# Nanobody mutations against a YdaT domain protein

The target is a bacterial toxin YdaT domain-containing protein.

Target sequence: MQTISYQDDNYANPGLLKSKNQSSRRAGAAGHVAVREAVEAWQKTLPGRAQETIAQLVVDEWRRRGGRGLQLGDSTRNNRQNIFRWLDNPFNSRRYAGYVAQLAPVIADVMPIEIARQYGLKKGKTKAELVAAASRECSEAKQAALLEAPLHVLEKEVREGIESLMRLMPMDSWGPVLSGVATMLGQCF

Starting nanobody, numbered sequentially along the chain: DVQLVESGGGLVQAGGSLRLSCAASGFTFSSYEMYWGRQAPGKGREWVSGIEAKSDRTAYAKSVKGRFTISRDNAKNTLYLQMNNLKPEDTALYYCARENESTSLLDYWGQGTQVTVSS

Modelled complex:
Amino acid sequence: MQTISYQDDNYANPGLLKSKNQSSRRAGAAGHVAVREAVEAWQKTLPGRAQETIAQLVVDEWRRRGGRGLQLGDSTRNNRQNIFRWLDNPFNSRRYAGYVAQLAPVIADVMPIEIARQYGLKKGKTKAELVAAASRECSEAKQAALLEAPLHVLEKEVREGIESLMRLMPMDSWGPVLSGVATMLGQCF
Amino acid sequence: DVQLVESGGGLVQAGGSLRLSCAASGFTFSSYEMYWGRQAPGKGREWVSGIEAKSDRTAYAKSVKGRFTISRDNAKNTLYLQMNNLKPEDTALYYCARENESTSLLDYWGQGTQVTVSS
């Protein structure tokens, strides 16, 4: 009997093939491959028993949400191999893909948020992307000032710089910060 | 009643080889997808290799790919795992398993056979 080695992740599951407009479903939803790759990236950030740690976090959160639809027992040891076998989906099973799809929101919520966003499991820009945009917009504002741009151009660039800096914070902080800045500037006059 | 009995484990030096066997009874062996799993001391179980019932397809975890070969003999109701180029991290209790049709869990396990790889 000849064995055929399963060679990598070349098992793109046709049942996970999304509509052509995948961006319209980006918030909290992702294909099987994206979930698996995000978990692999997460494993690399964890010392020691990464798969046991991940399985425990996923099962704990799954149970907190009611623990329905899957038979994940009390054995952390067995839960590890079931979850990672389903993630690997070595035979391109629609049932395994369905189980991973059920776990995907839980997996995305318990992994580091940066990884979840990087792999499209949650929407929004990463912290790194927001910092890069802020650096760029602030440089443009400083350049406009240095080159003595017309006032309307300078106002636009400064406004864009301020907006980009505000986006580094949660929206709940925008009002208080803006009020504080306005108060400080009013006190200069 | 499903029974799975593993054998062929032992002590072997790194770089060596072992062949594990799993004798199956109490079900139609040729109709089921079968797996090898393992549990290292102080760790949880991990899947190692799988083989489909009706096709020639086999699958391997990344940690064993290229070193381990799964096979089956449906006439003897026996599952095999050929393990080559063994490493100390392969030290574990090795189990064969059948998937539960309803849950997709590996809930049918044998008692296991110990493989110990010395450096």

All structures and binding effects here are predicted by computation, and none comes from an experiment.

## The surface facing target Phe91 and Tyr96

What happens on mutating the nanobody's alanine 59 to tryptophan and glutamate 99 to valine? Ala59, in CDR2, rests against target Pro90 and Phe91, while Glu99, in CDR3, touches and hydrogen-bonds to target Tyr96.

Predicted affinity decreases sharply, so the starting sequence remains the working design. The mutant cannot be placed reliably on the target. Tryptophan may be too large, and valine cannot supply the side-chain hydrogen bond, but either mutation could be responsible.

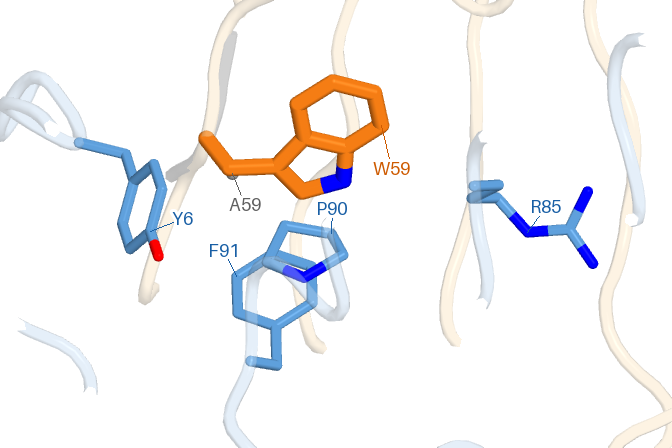
Alanine 59 to tryptophan, overlaid on the earlier pose, with the old side chain gray, the new one orange, and target Tyr6, Arg85, Pro90 and Phe91 blue. Each close-up shows one of several predicted models, with close polar atoms joined by dashes; a bond that most other predictions lack is treated as absent in the text.

How does a mutant with tyrosine 35 to aspartate and glycine 50 to methionine fare? Tyr35, in CDR1, lies against target Arg85 and Phe91 and hydrogen-bonds to Tyr96. Gly50, in CDR2, only grazes target Phe91.

It scores far below the working design, with no dependable model of the complex. Replacing a ring with a short charged group probably costs packing, and methionine may not fit where glycine sat.

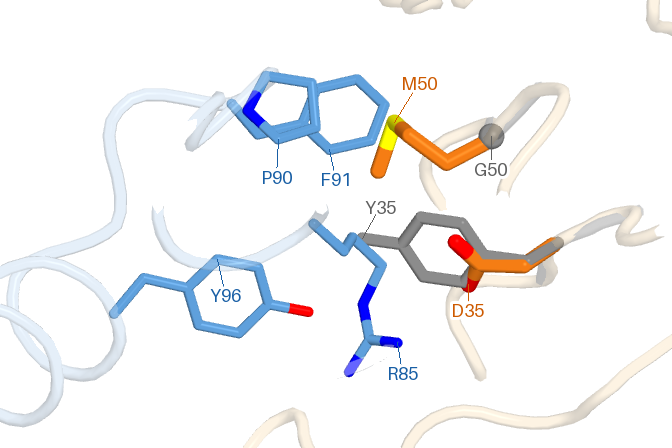
Tyrosine 35 to aspartate and glycine 50 to methionine, overlaid on the earlier pose beside target Arg85, Pro90, Phe91 and Tyr96.

What about tyrosine 35 to phenylalanine alone, which removes the hydroxyl that bonds to target Tyr96?

Predicted affinity is essentially unchanged, and Tyr35 stays. Phenylalanine still meets target Arg85 and Phe91, though the hydrogen bond disappears and binder Glu33 loses its packing against Phe91. The ring seems to matter more than the hydroxyl.

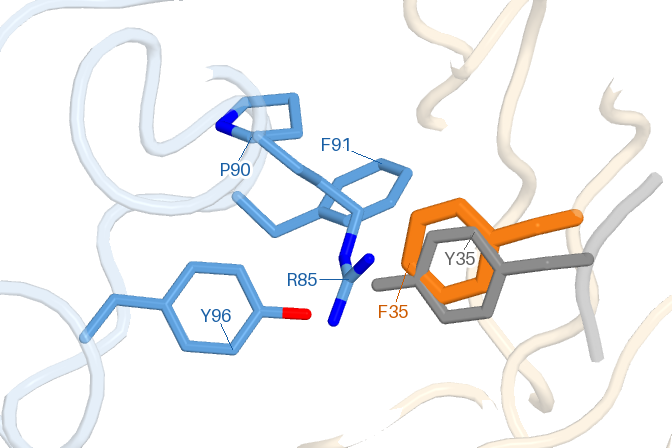
Tyrosine 35 to phenylalanine, with target Arg85, Pro90, Phe91 and Tyr96.

## CDR1 and its neighboring loops

What follows from glutamate 33 to lysine together with serine 102 to arginine? Glu33, in CDR1, leans on target Phe91, and Ser102, in CDR3, brushes target Tyr99.

The mutant scores about level with the working design and is set aside. Lys33 hardly reaches Phe91, while the backbone of Arg102 hydrogen-bonds to target Arg95. Both positions appear to tolerate positive charge, although opposing effects could be cancelling.

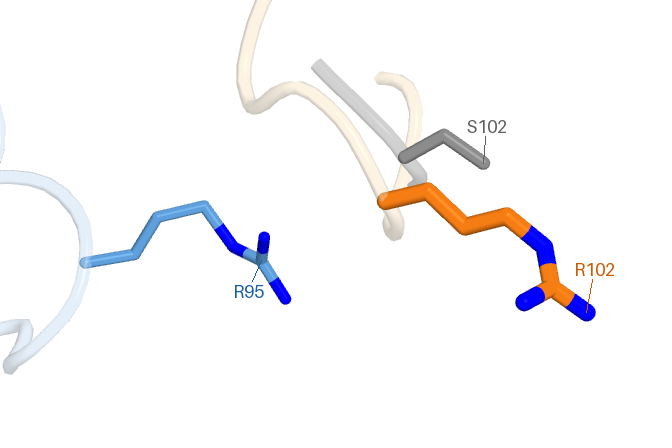
Serine 102 to arginine, with target Arg95.

Suppose the only mutation is glutamate 33 to threonine, again replacing a side chain that touches target Phe91. What is the result?

Predicted affinity increases, and this mutant becomes the working design. Thr33 makes only faint contact with Phe91, so the contacts do not explain the gain. A short, neutral residue may sit more comfortably here than the longer, charged glutamate or lysine.

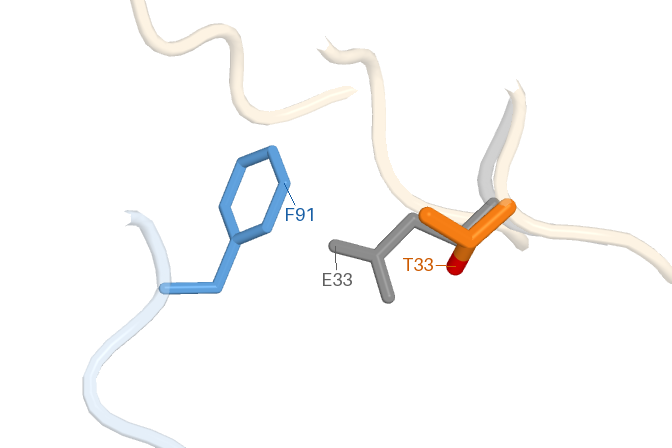
Glutamate 33 to threonine, with target Phe91.

How does the design respond to arginine 57 to methionine plus threonine 103 to leucine? Arg57, in CDR2, lies against target Phe91. Thr103, in CDR3, touches target Gln71 and makes a backbone hydrogen bond to Tyr99.

The mutant is predicted to bind much worse and is dropped. Its position on the target is uncertain, leaving no contacts to interpret. Both mutations replace polar groups with hydrophobic ones, which may suit one or both sites poorly.

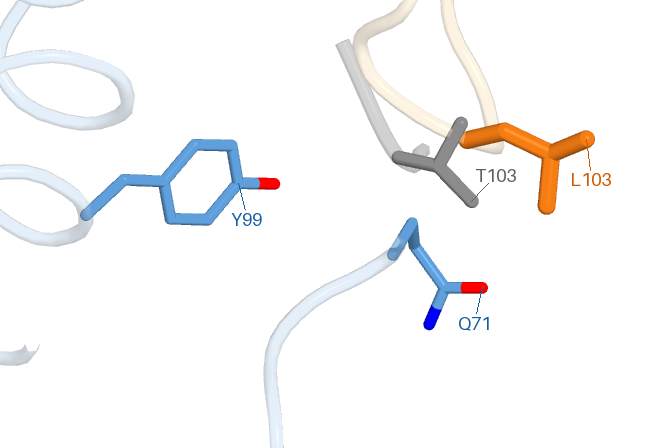
Threonine 103 to leucine, with target Gln71 and Tyr99.

What do tyrosine 35 to leucine and arginine 57 to isoleucine do together? Tyr35 now contacts target Arg85, Pro90 and Phe91 and bonds to Tyr96, while Arg57 also touches Phe91.

Predicted affinity decreases steeply, and neither mutation is kept. No convincing bound arrangement emerges. Since phenylalanine is tolerated at position 35, loss of the flat ring is a plausible cause, though Ile57 could contribute.

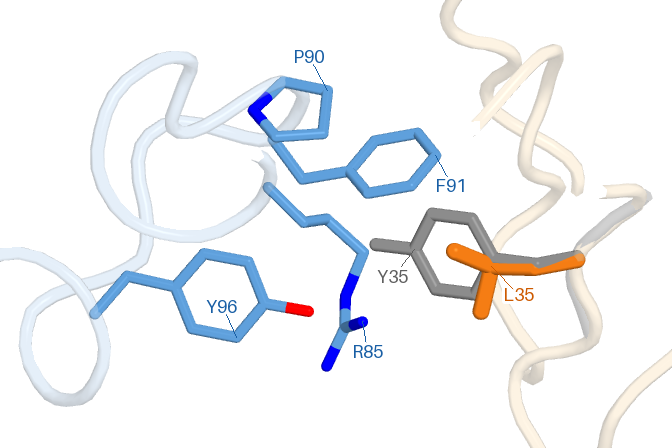
Tyrosine 35 to leucine, overlaid on the earlier pose beside target Arg85, Pro90, Phe91 and Tyr96.

## CDR2 and CDR3, from target Phe91 to Trp86

Where does a mutant with arginine 57 to asparagine and leucine 105 to valine land? Arg57 meets target Phe91, and Leu105, in CDR3, nestles against target Gln71, Asn82 and Trp86.

It scores above the working design, so both mutations are carried forward with Thr33. Each new residue keeps its predecessor's partners, while binder Gly44 loses a backbone hydrogen bond to the target's Glu52. Shorter side chains may make these contacts with less strain, but the contacts themselves show no gain, and neither mutation can be credited alone.

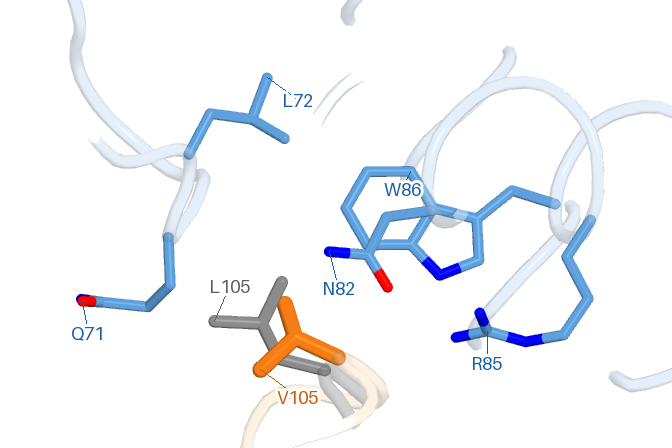
Leucine 105 to valine, with target Gln71, Leu72, Asn82, Arg85 and Trp86.

What is the effect of asparagine 57 to aspartate, which puts a negative charge on a side chain touching target Phe91?

The mutant is predicted to bind about equally well, and Asn57 is retained. Aspartate preserves the Phe91 contact, although binder Trp109 no longer rests on target Asn78. The two residues have similar shapes, and the added charge seems to matter little.

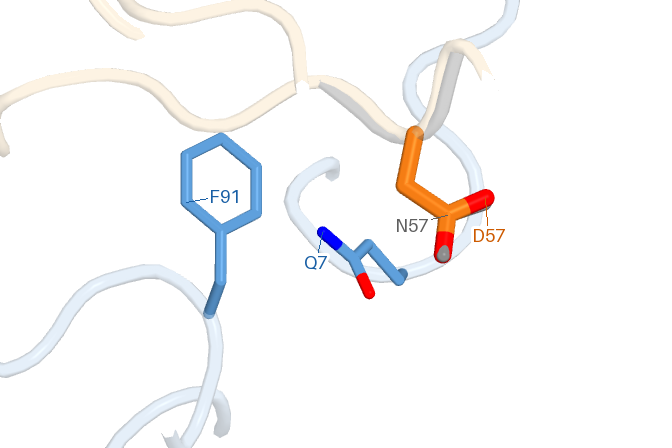
Asparagine 57 to aspartate, with the earlier binder overlaid on the new pose beside target Gln7 and Phe91.

How do glutamate 52 to phenylalanine and serine 102 to glutamine fare as a pair? The binder's Glu52, in CDR2, sits against target Phe91, and Ser102 skims target Arg95 and Tyr99.

Predicted affinity decreases, and the working design stands. Phe52 still contacts Phe91 and the Gln102 backbone bonds to Arg95, but binder Leu106 loses its packing against target Gln81. That loss may contribute. The same backbone bond also came without a net gain in the Arg102 mutant.

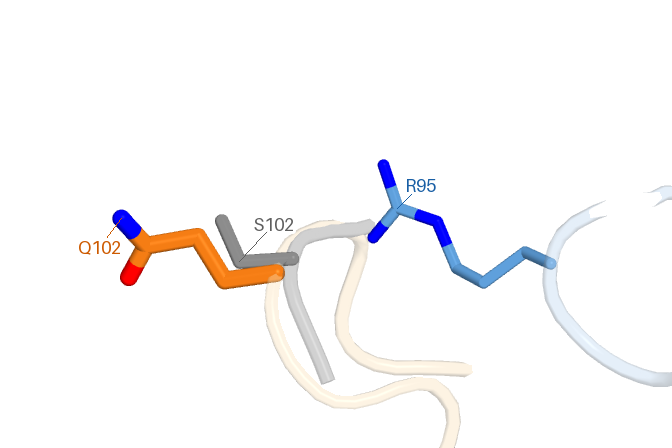
Serine 102 to glutamine, with target Arg95.

What if the binder's contact with target Phe91 is altered by glutamate 52 to asparagine alone?

This mutant is predicted to bind worse, so Glu52 stays. The shorter asparagine scarcely reaches Phe91. Reach may be only part of the explanation, since the Phe52 double mutant keeps that contact and also scores below the working design. Glutamate's charge or flexibility may help too.

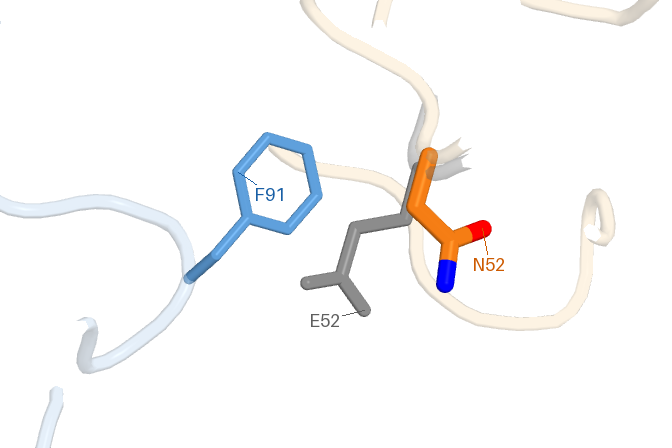
Glutamate 52 to asparagine, with target Phe91.

## Around target Arg85 and Tyr96

What comes of tyrosine 35 to tryptophan with alanine 59 to phenylalanine? Tyr35 touches target Arg85 and Phe91 and bonds to Tyr96, while Ala59 adjoins target Pro90 and Phe91.

The mutant scores far below the working design and is discarded, with no trustworthy placement on the target. Enlarging both side chains probably crowds the space around Phe91. Both mutants with a large ring at position 59 fare badly, though each carries a second mutation.

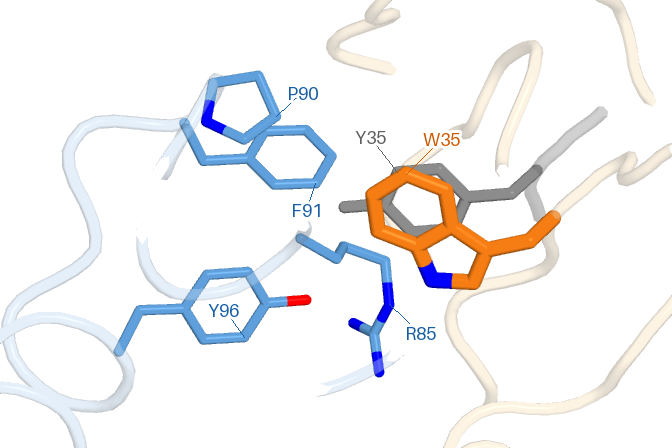
Tyrosine 35 to tryptophan, with target Arg85, Pro90, Phe91 and Tyr96.

How does CDR3 respond to serine 104 to phenylalanine and valine 105 to serine? Ser104 makes backbone hydrogen bonds to target Arg85 and Trp86 and touches Tyr96 and Tyr99. Val105 lies against target Gln71, Asn82 and Trp86.

Predicted affinity decreases, and the pair is left behind. Phe104 keeps the backbone bonds and now meets target Arg95 and Tyr96, whereas Ser105 only grazes target Gln71, Asn82, Arg85 and Trp86. Lost hydrophobic packing at position 105 is a likely cost, and bulk at 104 may add to it.

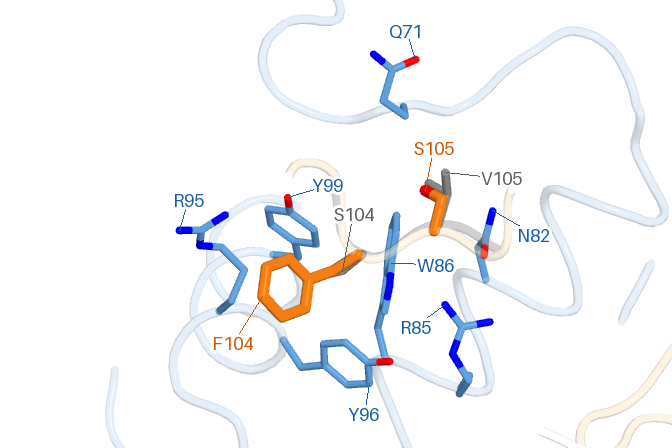
Serine 104 to phenylalanine and valine 105 to serine, with target Gln71, Asn82, Arg85, Trp86, Arg95, Tyr96 and Tyr99.

What does glutamate 99 to methionine do on its own? Glu99 lies along target Tyr96 and hydrogen-bonds to it.

The mutant is predicted to bind far worse, so Glu99 remains. No reliable complex is obtained. Methionine has similar length but no carboxylate, which suggests that this site needs glutamate's hydrogen bonding or its charge near the target's arginines. The Val99 double mutant fits that reading.

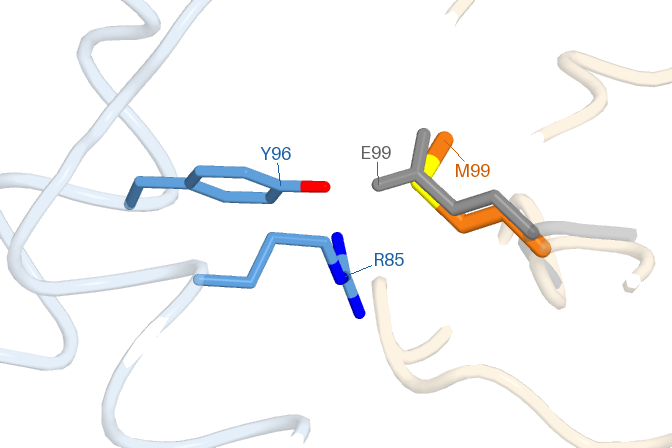
Glutamate 99 to methionine, with target Arg85 and Tyr96.

What happens with serine 104 to glycine? Ser104 contacts target Tyr96 and Tyr99, and its backbone bonds to target Arg85 and Trp86.

Predicted affinity increases, and Gly104 joins the working design. Its backbone bonds survive, while the packing against those tyrosines disappears, as does the backbone bond from binder Thr103 to target Tyr99. Binder Glu99 gains a salt bridge with target Arg95. Glycine may let the loop settle into a shape that permits this pairing, a freedom that serine and phenylalanine would not offer.

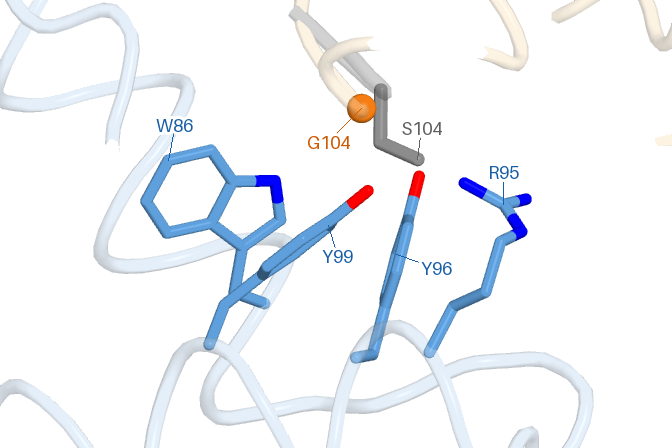
Serine 104 to glycine, with target Trp86, Arg95, Tyr96 and Tyr99.

## The whole interface

The best design overall combines glutamate 33 to threonine, arginine 57 to asparagine, serine 104 to glycine and leucine 105 to valine. It is predicted to bind far better than the starting nanobody, and its interface is modelled with confidence.

Final sequence: DVQLVESGGGLVQAGGSLRLSCAASGFTFSSYTMYWGRQAPGKGREWVSGIEAKSDNTAYAKSVKGRFTISRDNAKNTLYLQMNNLKPEDTALYYCARENESTGVLDYWGQGTQVTVSS

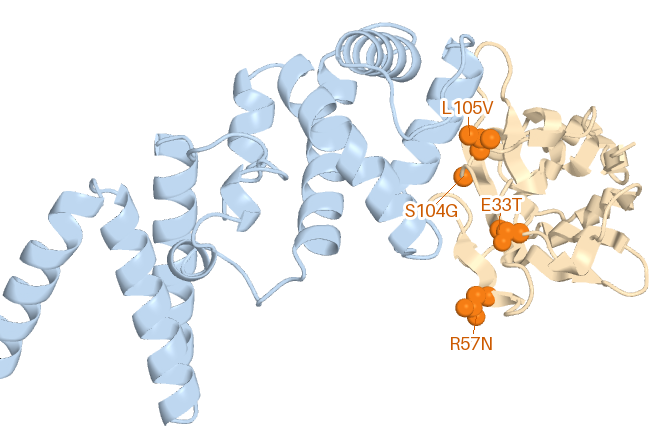
The final complex, with the target pale blue, the binder pale orange and the side chains that differ from the start as orange spheres.

Around target Pro90 and Phe91, the predictions favor a binder with tyrosine or phenylalanine at 35, glutamate at 52 and probably a small residue at 59. Threonine suits position 33, and asparagine or aspartate suits 57. Framework Trp47, never mutated here, contacts target Arg85, Asp88 and Pro90 and hydrogen-bonds to Asp88.

In CDR3, they favor glutamate at 99 to engage target Arg95 and Tyr96, glycine at 104 with its backbone bonded to target Arg85 and Trp86, and a branched hydrophobic residue such as valine at 105. Binder Leu106 adds a backbone bond to target Asn82 and packing against Arg85.

The predictions argue most directly against a hydrophobic replacement for Glu99 and against asparagine at 52. On the less certain evidence of paired mutations, they also discourage removing or enlarging the ring at 35, adding bulk at 50, 59 or 104, placing hydrophobic residues at 57 or 103, and putting serine at 105.